The target was the Sigma-70-like protein from Dinghuibacter, possibly a single domain of it.

Target sequence: MHAIDLEPCVPGEIAADLDLIKRLQRKDLLAYRELIERYYSFVYMMALTLHRDETVADQYVLELFTHAWNHASGMTARGSLRSYFFKLIYAKYQRYVSMLPTIKEMV

Starting nanobody, numbered sequentially along its chain: QVQLVESGGGLVQAEGSLRLSCLVSGDVSDNVILGWYRQAPGKQREFVARILFFGFETYADSVRGRFTISKDNSKKTLYLQMGSLQPEDTAVYYCRLVSTEEYWGQGTQVTVSS

Structure prediction before any mutation:
Amino acid sequence: MHAIDLEPCVPGEIAADLDLIKRLQRKDLLAYRELIERYYSFVYMMALTLHRDETVADQYVLELFTHAWNHASGMTARGSLRSYFFKLIYAKYQRYVSMLPTIKEMV
Amino acid sequence: QVQLVESGGGLVQAEGSLRLSCLVSGDVSDNVILGWYRQAPGKQREFVARILFFGFETYADSVRGRFTISKDNSKKTLYLQMGSLQPEDTAVYYCRLVSTEEYWGQGTQVTVSS
């Protein structure tokens, strides 16, 4: 009912994501390795684009994949894993932006 | 609190091999990213190889197939096995650890003669 939104015209990707989510929820270490293999480049390159800093991009990778491992129960069938990581990237980036010392007046 | 000490650099002939080590000391969780960077004279520091927790590895294109990153958690040591070395691999090689913070070693010189 709710697996439809992120590109229902790519059913193989949705099915692969659902299988991976179920295995992660059972703490399957091979699933975790597969997750990293599939989404490492997406997370790293998005973070590198936002920050232009390889160290910060590595910190995104470390934090977001650690979060995914520890909170796999929050990976419901409501979206793809790409959307899941996009939301985590966006949340972390927005928190970073909100902490910049130039909150209101740079100009 | 975290210290990184590289060793194993030196002078080697082209096509030779060399193994770098990086001893990690201090209170370090297993959930870190370890890597190697290098800096040749007059150039910017560049990525060489990275290993994530659970052993996922990535390499710069210039070293893929010639270099192998690995770690031994029991010895708290990161390695870089370098093969088929060329003069352009000449650089200071730096060990790097990323956690909530970033740590660098002092570097070890690798010189490849033709």
């Amino acid at each position: 009912m709710h697996a439809i939104d992120l590109e229902p015209c790519v059913p193989g990707e949705i099915a692969a994501d659902l299988d991976l989510i179920k295995r992660l929820q059972r703490k399957d270490l091979l699933a975790y390795r597969e997750l990293i293999e599939r989404y490492y480049s997406f997370v790293y390159m998005m973070a590198l684009t936002l920050h232009r800093d390889e160290t910060v991009a590595d910190q995104y990778v470390l934090e977001l994949f650690t979060h995914a491992w520890n909170h796999a129960s929050g990976m419901t069938a409501r979206g793809s894993l790409r959307s899941y990581f996009f939301k985590l990237i966006y949340a972390k980036y927005q928190r970073y932006v909100s902490m910049l010392p130039t909150i209101k007046e740079m100009v | 609190q975290v210290q990184l000490v590289e060793s194993g650099g030196g002078l080697v002939q082209a096509e030779g091999s060399l193994r770098l080590s990086c001893l990690v000391s201090g209170d370090v969780s297993d959930n870190v990213i370890l890597g190697w960077y290098r800096q040749a004279p007059g150039k910017q520091r560049e990525f060489v190889a990275r290993i994530l927790f659970f052993g996922f590895e990535t390499y710069a294109d210039s070293v893929r197939g010639r270099f192998t990153i690995s770690k031994d958690n029991s010895k708290k040591t990161l390695y870089l096995q370098m093969g088929s070395l060329q003069p352009e691999d000449t650089a200071v090689y730096y060990c790097r650890l990323v956690s909530t913070e970033e740590y660098w070693g002092q570097g070890t010189q690798v010189t490849v003669s033709s």

Every structure and outcome here was computed from models of the binding interface, and none was measured.

## Positions 33, 58 and 101

With I33V, T58V and E101D together, the binder's predicted affinity rose. In CDR1, Val33 kept isoleucine's packing against target Asp58 and Leu62 but no longer reached Val61. In CDR2, Val58 lay against target Tyr40 as threonine had, with a methyl replacing the hydroxyl. In CDR3, residue 101 still only grazed target Gln59. Nearby, binder Val98 gained packing on target Thr55, and binder Ser99 a backbone hydrogen bond to Gln59. We could not credit any one substitution, and the whole mutant became the working design.

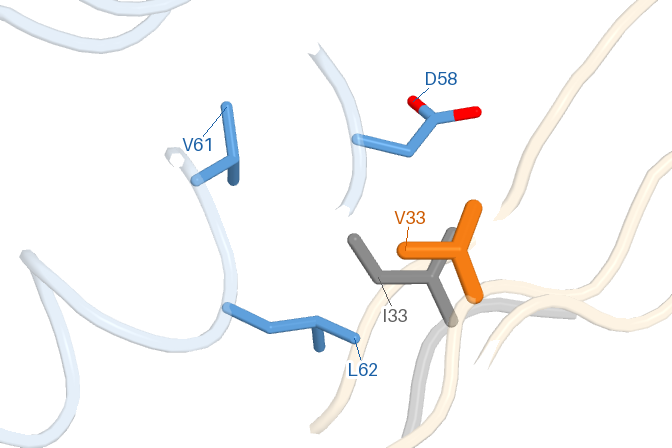
I33V beside target Asp58, Val61 and Leu62, with the old side chain gray, the new one orange and target residues blue. These views use one predicted model apiece and draw its polar contacts as dashes; a bond that most other predictions lack is treated as absent in the text.

## Positions 31, 33 and 52

Given N31D, V33G and L52R, the binder was expected to bind far worse. Its Asn31 had hydrogen-bonded to target Thr66, its Val33 had covered Asp58 and Leu62, and its Leu52 had rested on Tyr40 and Val61. The mutant could not be placed reliably. Removing a side chain and bringing charge to a nonpolar patch were both plausible causes, and we kept the working design.

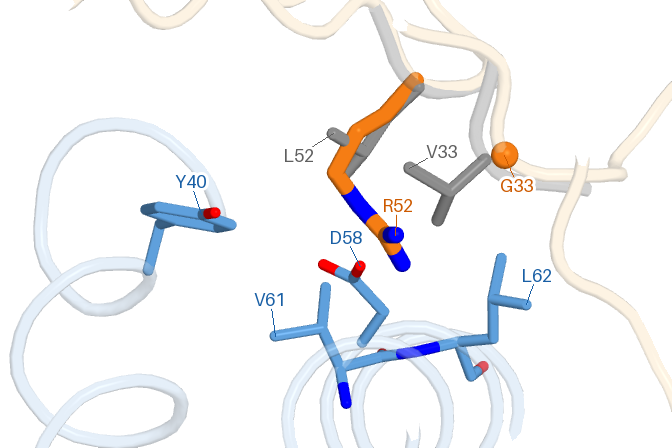
L52R and V33G, laid onto the earlier pose, with target Tyr40, Asp58, Val61 and Leu62.

## Tyrosine at 56

The F56Y substitution left predicted affinity essentially intact. Like phenylalanine, tyrosine at this CDR2 position packed against target Ile36, Glu37 and Tyr40. The ring apparently did the work, with the hydroxyl adding little, so Phe56 stayed.

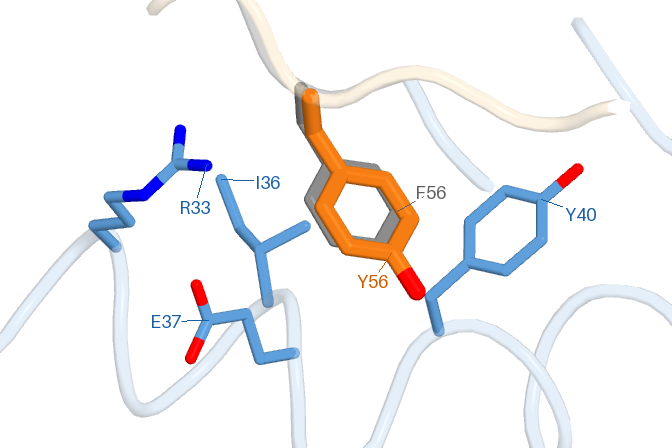
F56Y with target Arg33, Ile36, Glu37 and Tyr40.

## Leucine at 58

The V58L mutant, modelled with the target, seemed a weaker binder. Both side chains packed on target Tyr40, so the contacts did not explain the difference. Perhaps a compact, beta-branched residue fitted better beside that ring. We kept Val58.

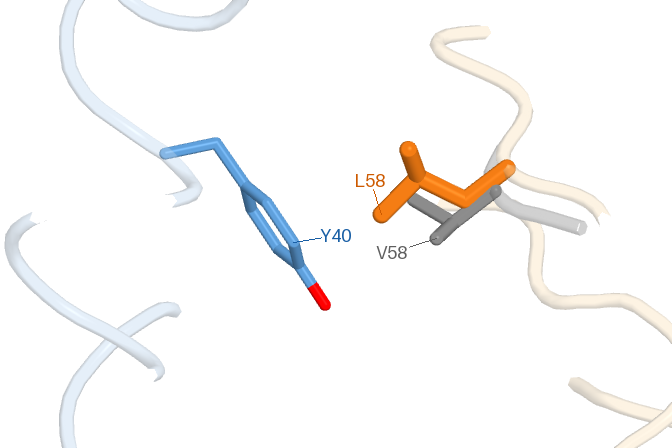
V58L next to target Tyr40.

## Asparagine at 102

Against the working design, the computed outcome for E102N was a large loss. Glu102 in CDR3 had both packed on target Thr55 and hydrogen-bonded to it; the shorter, neutral asparagine kept only the packing. Binder Val33 also slipped off target Asp58, and Val98 off Thr55, while binder Arg50 and Arg96 picked up packing on Asp58 and Thr55, respectively. Glutamate's reach probably mattered for that bond, and Glu102 remained.

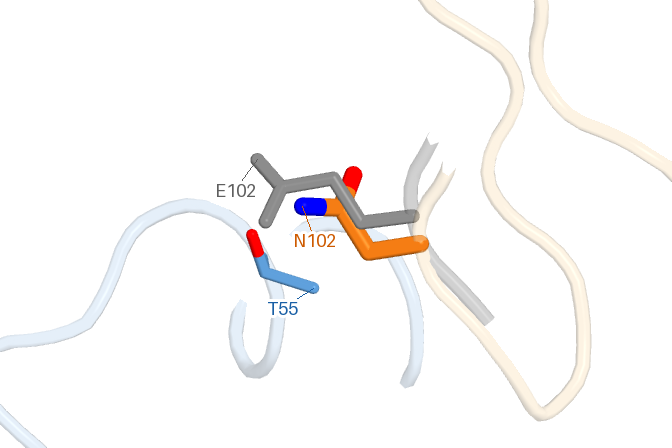
E102N next to target Thr55.

## Histidine at 56

With F56H, modelled affinity stayed about where it was. Histidine took over phenylalanine's packing on target Ile36, Glu37 and Tyr40, suggesting that a smaller, more polar ring could serve here too. The working design did not change.

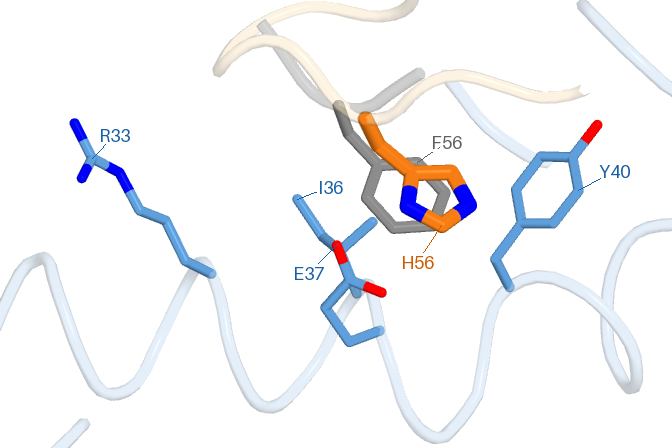
F56H with target Arg33, Ile36, Glu37 and Tyr40.

## Positions 33, 52 and 102

A binder carrying V33F, L52M and E102D was predicted to bind much more weakly. Phe33 kept target Leu62 but traded Asp58 for Val61, while Met52 kept Tyr40 but traded Val61 for Ile36. Asp102 still touched target Thr55, without the hydrogen bond.

The changes spread. Binder Arg50 lost its hold on target Tyr44, and the framework's Tyr37 switched its hydrogen bond from target Glu54 to Asp58. Binder Phe53 and Phe54 gained packing on target Thr66 and Trp69, respectively. The bulkier residue 33 may have shifted the fit, though shortening residue 102 was also suspect. We dropped the mutant.

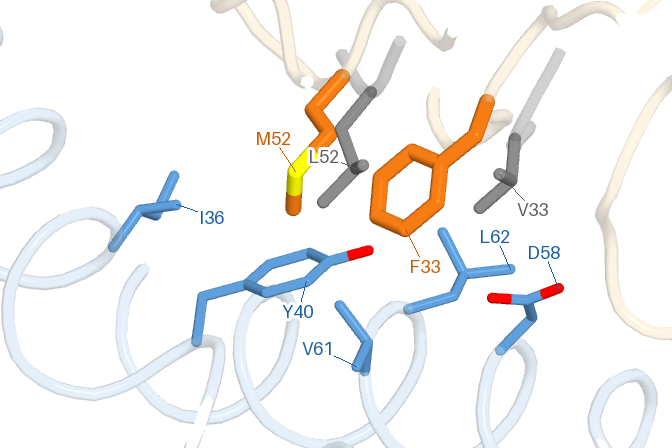
L52M and V33F with target Ile36, Tyr40, Asp58, Val61 and Leu62.

## Methionine at 50 and 56

The R50M and F56M pair severely compromised predicted affinity. Arg50 in CDR2 had formed a salt bridge with target Asp58, hydrogen-bonded to Tyr40 and Tyr44, and packed on Tyr44. Methionine offered length without the charge or hydrogen-bond donors, and at 56 it removed the ring lying on target Ile36, Glu37 and Tyr40. No dependable complex emerged, and neither substitution was kept.

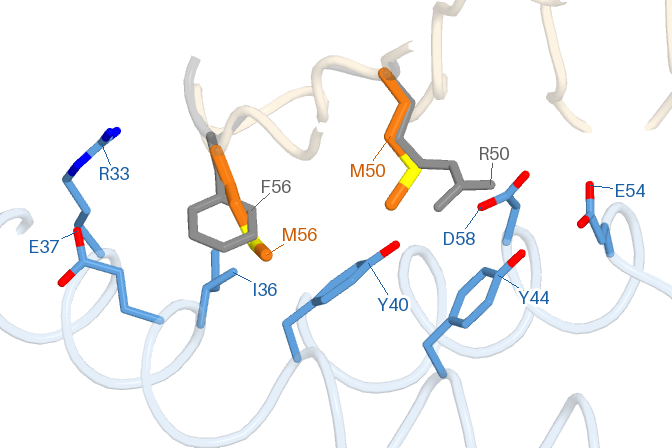
F56M and R50M, laid onto the earlier pose, with target Arg33, Ile36, Glu37, Tyr40, Tyr44, Glu54 and Asp58.

## Valine at 50

Modelled with the target, the R50V mutant appeared a far weaker binder. Again the placement was uncertain, but this time losing the arginine was enough by itself. Valine, like methionine, could neither pair with target Asp58 nor donate side-chain hydrogen bonds to Tyr40 and Tyr44, which probably explained the result. Arg50 stayed.

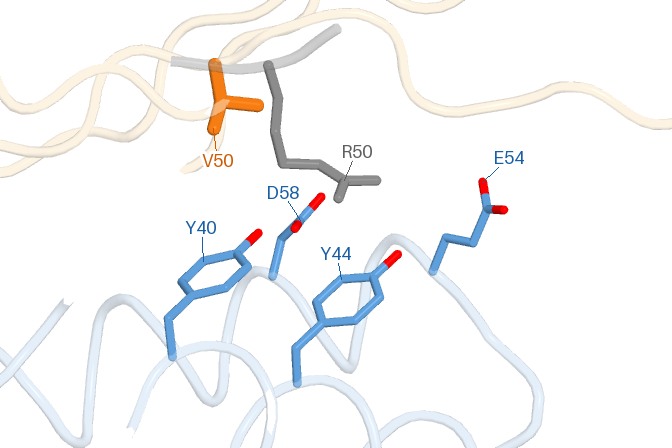
R50V with target Tyr40, Tyr44, Glu54 and Asp58.

## Positions 53 and 54

For F53W with F54V, the predicted outcome relative to the working design was a gain. Phe53 in CDR2 had by now no consistent contact with the target. Trp53 hydrogen-bonded to target Tyr32 and settled against Ile36, Val61, Leu62 and Phe65. Next door, Val54 exchanged phenylalanine's contact with target Leu29 for Ile36, retaining the packing on Tyr32 and the backbone hydrogen bond to Arg33. Filling that hydrophobic patch plausibly helped, though we could not separate the substitutions. Both entered the working design.

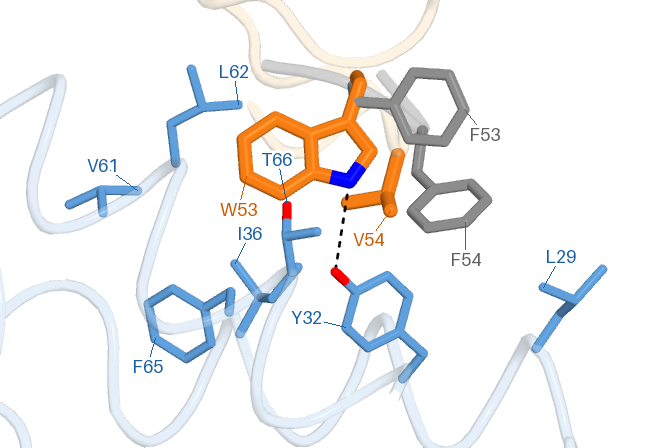
F53W and F54V with target Leu29, Tyr32, Ile36, Val61, Leu62, Phe65 and Thr66.

## Tyrosine at 56, in a new setting

With F56Y on this updated design, computed affinity hardly moved. Either ring packed on target Ile36, Glu37 and Tyr40, so the changes nearby had evidently created no use for the hydroxyl. We retained Phe56.

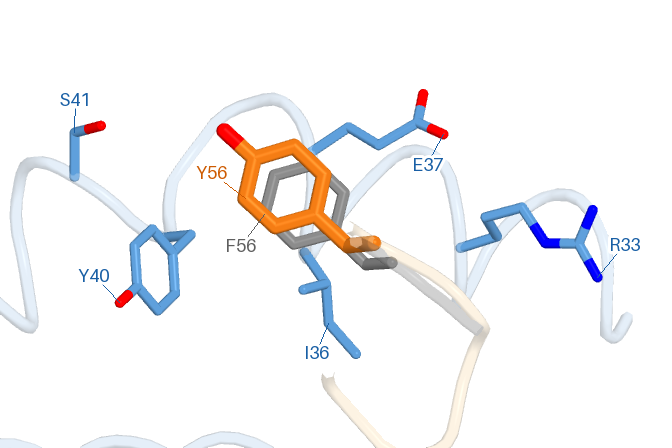
F56Y with target Arg33, Ile36, Glu37, Tyr40 and Ser41.

## Positions 52, 55 and 56

Given L52D, G55E and F56R, the binder was likely to bind far worse, according to the model. Its Leu52 and Phe56 had covered target Tyr40, along with Val61, Ile36 and Glu37, while its Gly55 had only brushed Arg33. No trustworthy arrangement was found for the mutant. Burying charges on this largely nonpolar surface was probably costly, and losing glycine may have strained the loop. We set the mutant aside.

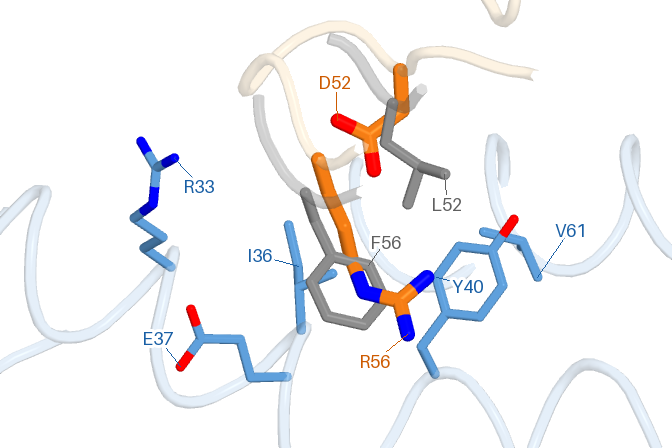
F56R and L52D with target Arg33, Ile36, Glu37, Tyr40 and Val61.

## Serine at 98

The V98S substitution sharply reduced predicted affinity. Val98 in CDR3 had packed against target Asp58 and Gln59, whereas serine barely reached Asp58 and Leu62. Even polar side chains have carbon stems to pack against, and serine was probably too small and polar to use them. We kept valine.

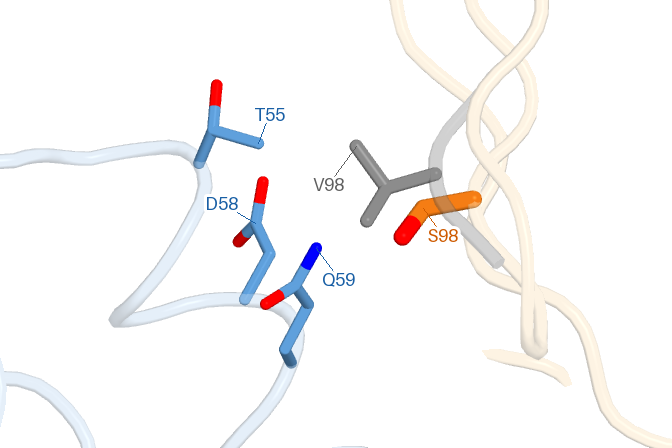
V98S with target Thr55, Asp58 and Gln59.

## Aspartate at 98

The V98D mutant looked like a much weaker binder in the model. Valine's packing on target Asp58 and Gln59 gave way to a complex too uncertain to read. As with serine, nonpolar surface was lost, and a negative charge beside target Asp58 presumably added repulsion. Val98 remained.

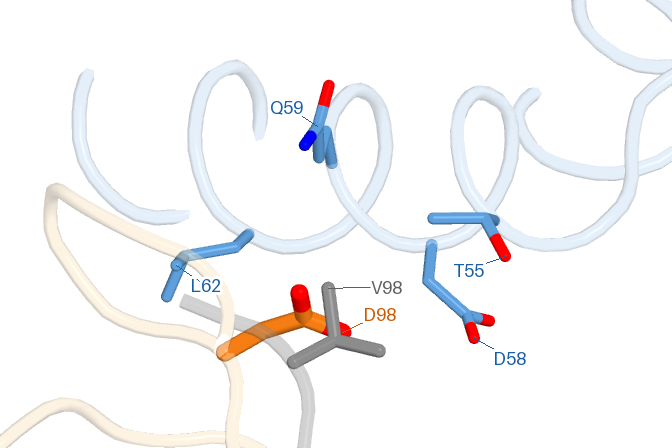
V98D with target Thr55, Asp58, Gln59 and Leu62.

## Leucine at 53

Compared with the working design, W53L came out as a predicted gain. Leucine kept the packing on target Ile36, Leu62 and Phe65, but gave up Val61 and the hydrogen bond to Tyr32. Binder Val54 moved its packing from target Ile36 to Arg33. The contacts alone did not explain the improvement, although leucine may have fitted the patch with less crowding. Tryptophan's hydrogen bond was evidently dispensable, and we carried Leu53 forward.

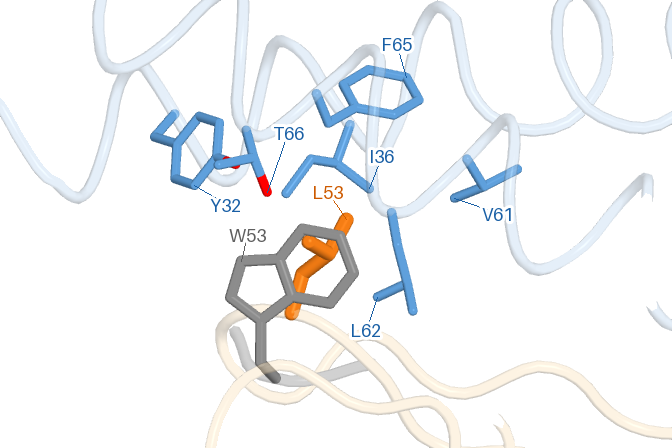
W53L with target Tyr32, Ile36, Val61, Leu62, Phe65 and Thr66.

## Positions 52, 53 and 56

With L52R, L53I and F56V, predicted affinity fell steeply. The original side chains had covered a largely hydrophobic stretch of the target, including Ile36, Tyr40, Val61, Leu62 and Phe65, and the mutant had no reliable position on it. Arginine at 52 was again a suspect, but the altered branching at 53 or the missing ring at 56 could have contributed. None was adopted.

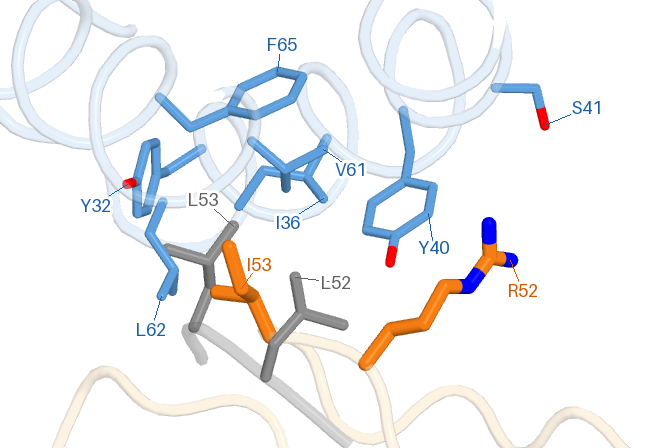
L53I and L52R with target Tyr32, Ile36, Tyr40, Ser41, Val61, Leu62 and Phe65.

## Positions 52 and 100

A binder given L52N and T100R was expected to bind far less well. Its Leu52 had packed on target Tyr40 and Val61, and its Thr100 in CDR3 had made a backbone hydrogen bond to Gln59. The mutant's placement was unresolved. A polar amide may have suited that nonpolar site poorly, or arginine's bulk may have disturbed CDR3. The working design stood.

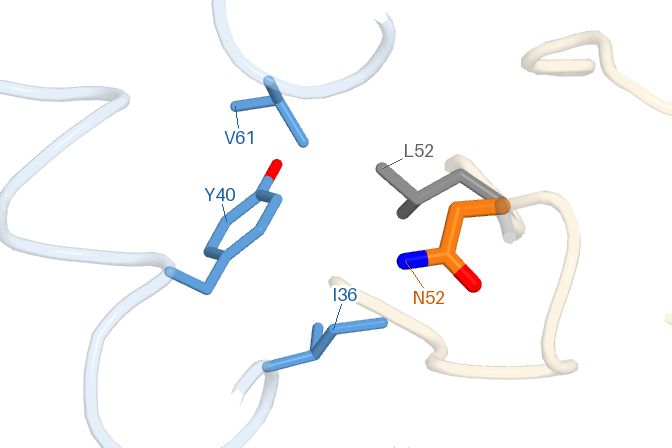
L52N with target Ile36, Tyr40 and Val61.

## What the target asked for

The best design carried I33V, F53L, F54V, T58V and E101D. It was predicted to bind far better than the starting nanobody, with a confidently modelled interface.

Final sequence: QVQLVESGGGLVQAEGSLRLSCLVSGDVSDNVVLGWYRQAPGKQREFVARILLVGFEVYADSVRGRFTISKDNSKKTLYLQMGSLQPEDTAVYYCRLVSTDEYWGQGTQVTVSS

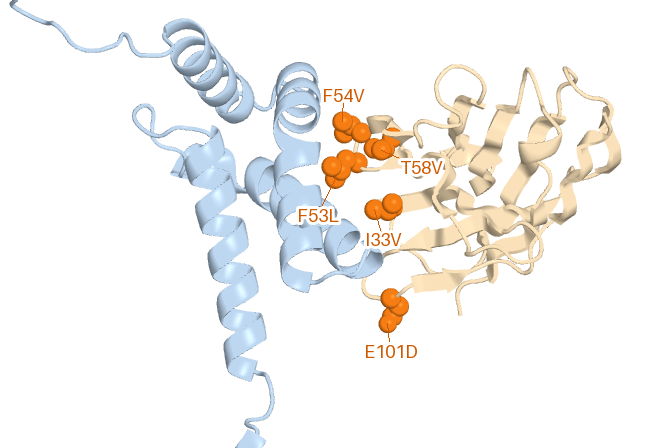
The whole final complex, with the target pale blue, the binder pale orange and side chains that differ from the start as orange spheres.

On this helical surface, the predictions favored a polar network beside a hydrophobic patch. The network called for binder Arg50 against target Asp58, Tyr40 and Tyr44, a long glutamate at 102 reaching target Thr55, and nonpolar Val98 against Asp58 and Gln59. Binder Arg96 also paired with target Asp58, Tyr37 bonded to Glu54, and Asn31 to Thr66, though none was tested alone.

For the patch, the predictions favored leucine over tryptophan at binder position 53, facing target Ile36, Leu62 and Phe65, and valine over leucine at 58, facing Tyr40. Position 56 accepted phenylalanine, tyrosine or histidine about equally. Valines at 33 and 54 arrived with other substitutions, so their own worth stayed uncertain. Every mutant replacing Leu52 fared badly, but always with other changes present.

Above all, the predictions argued against removing Arg50, shortening Glu102 or making position 98 polar, and, less directly, against putting charge on the hydrophobic face of CDR2.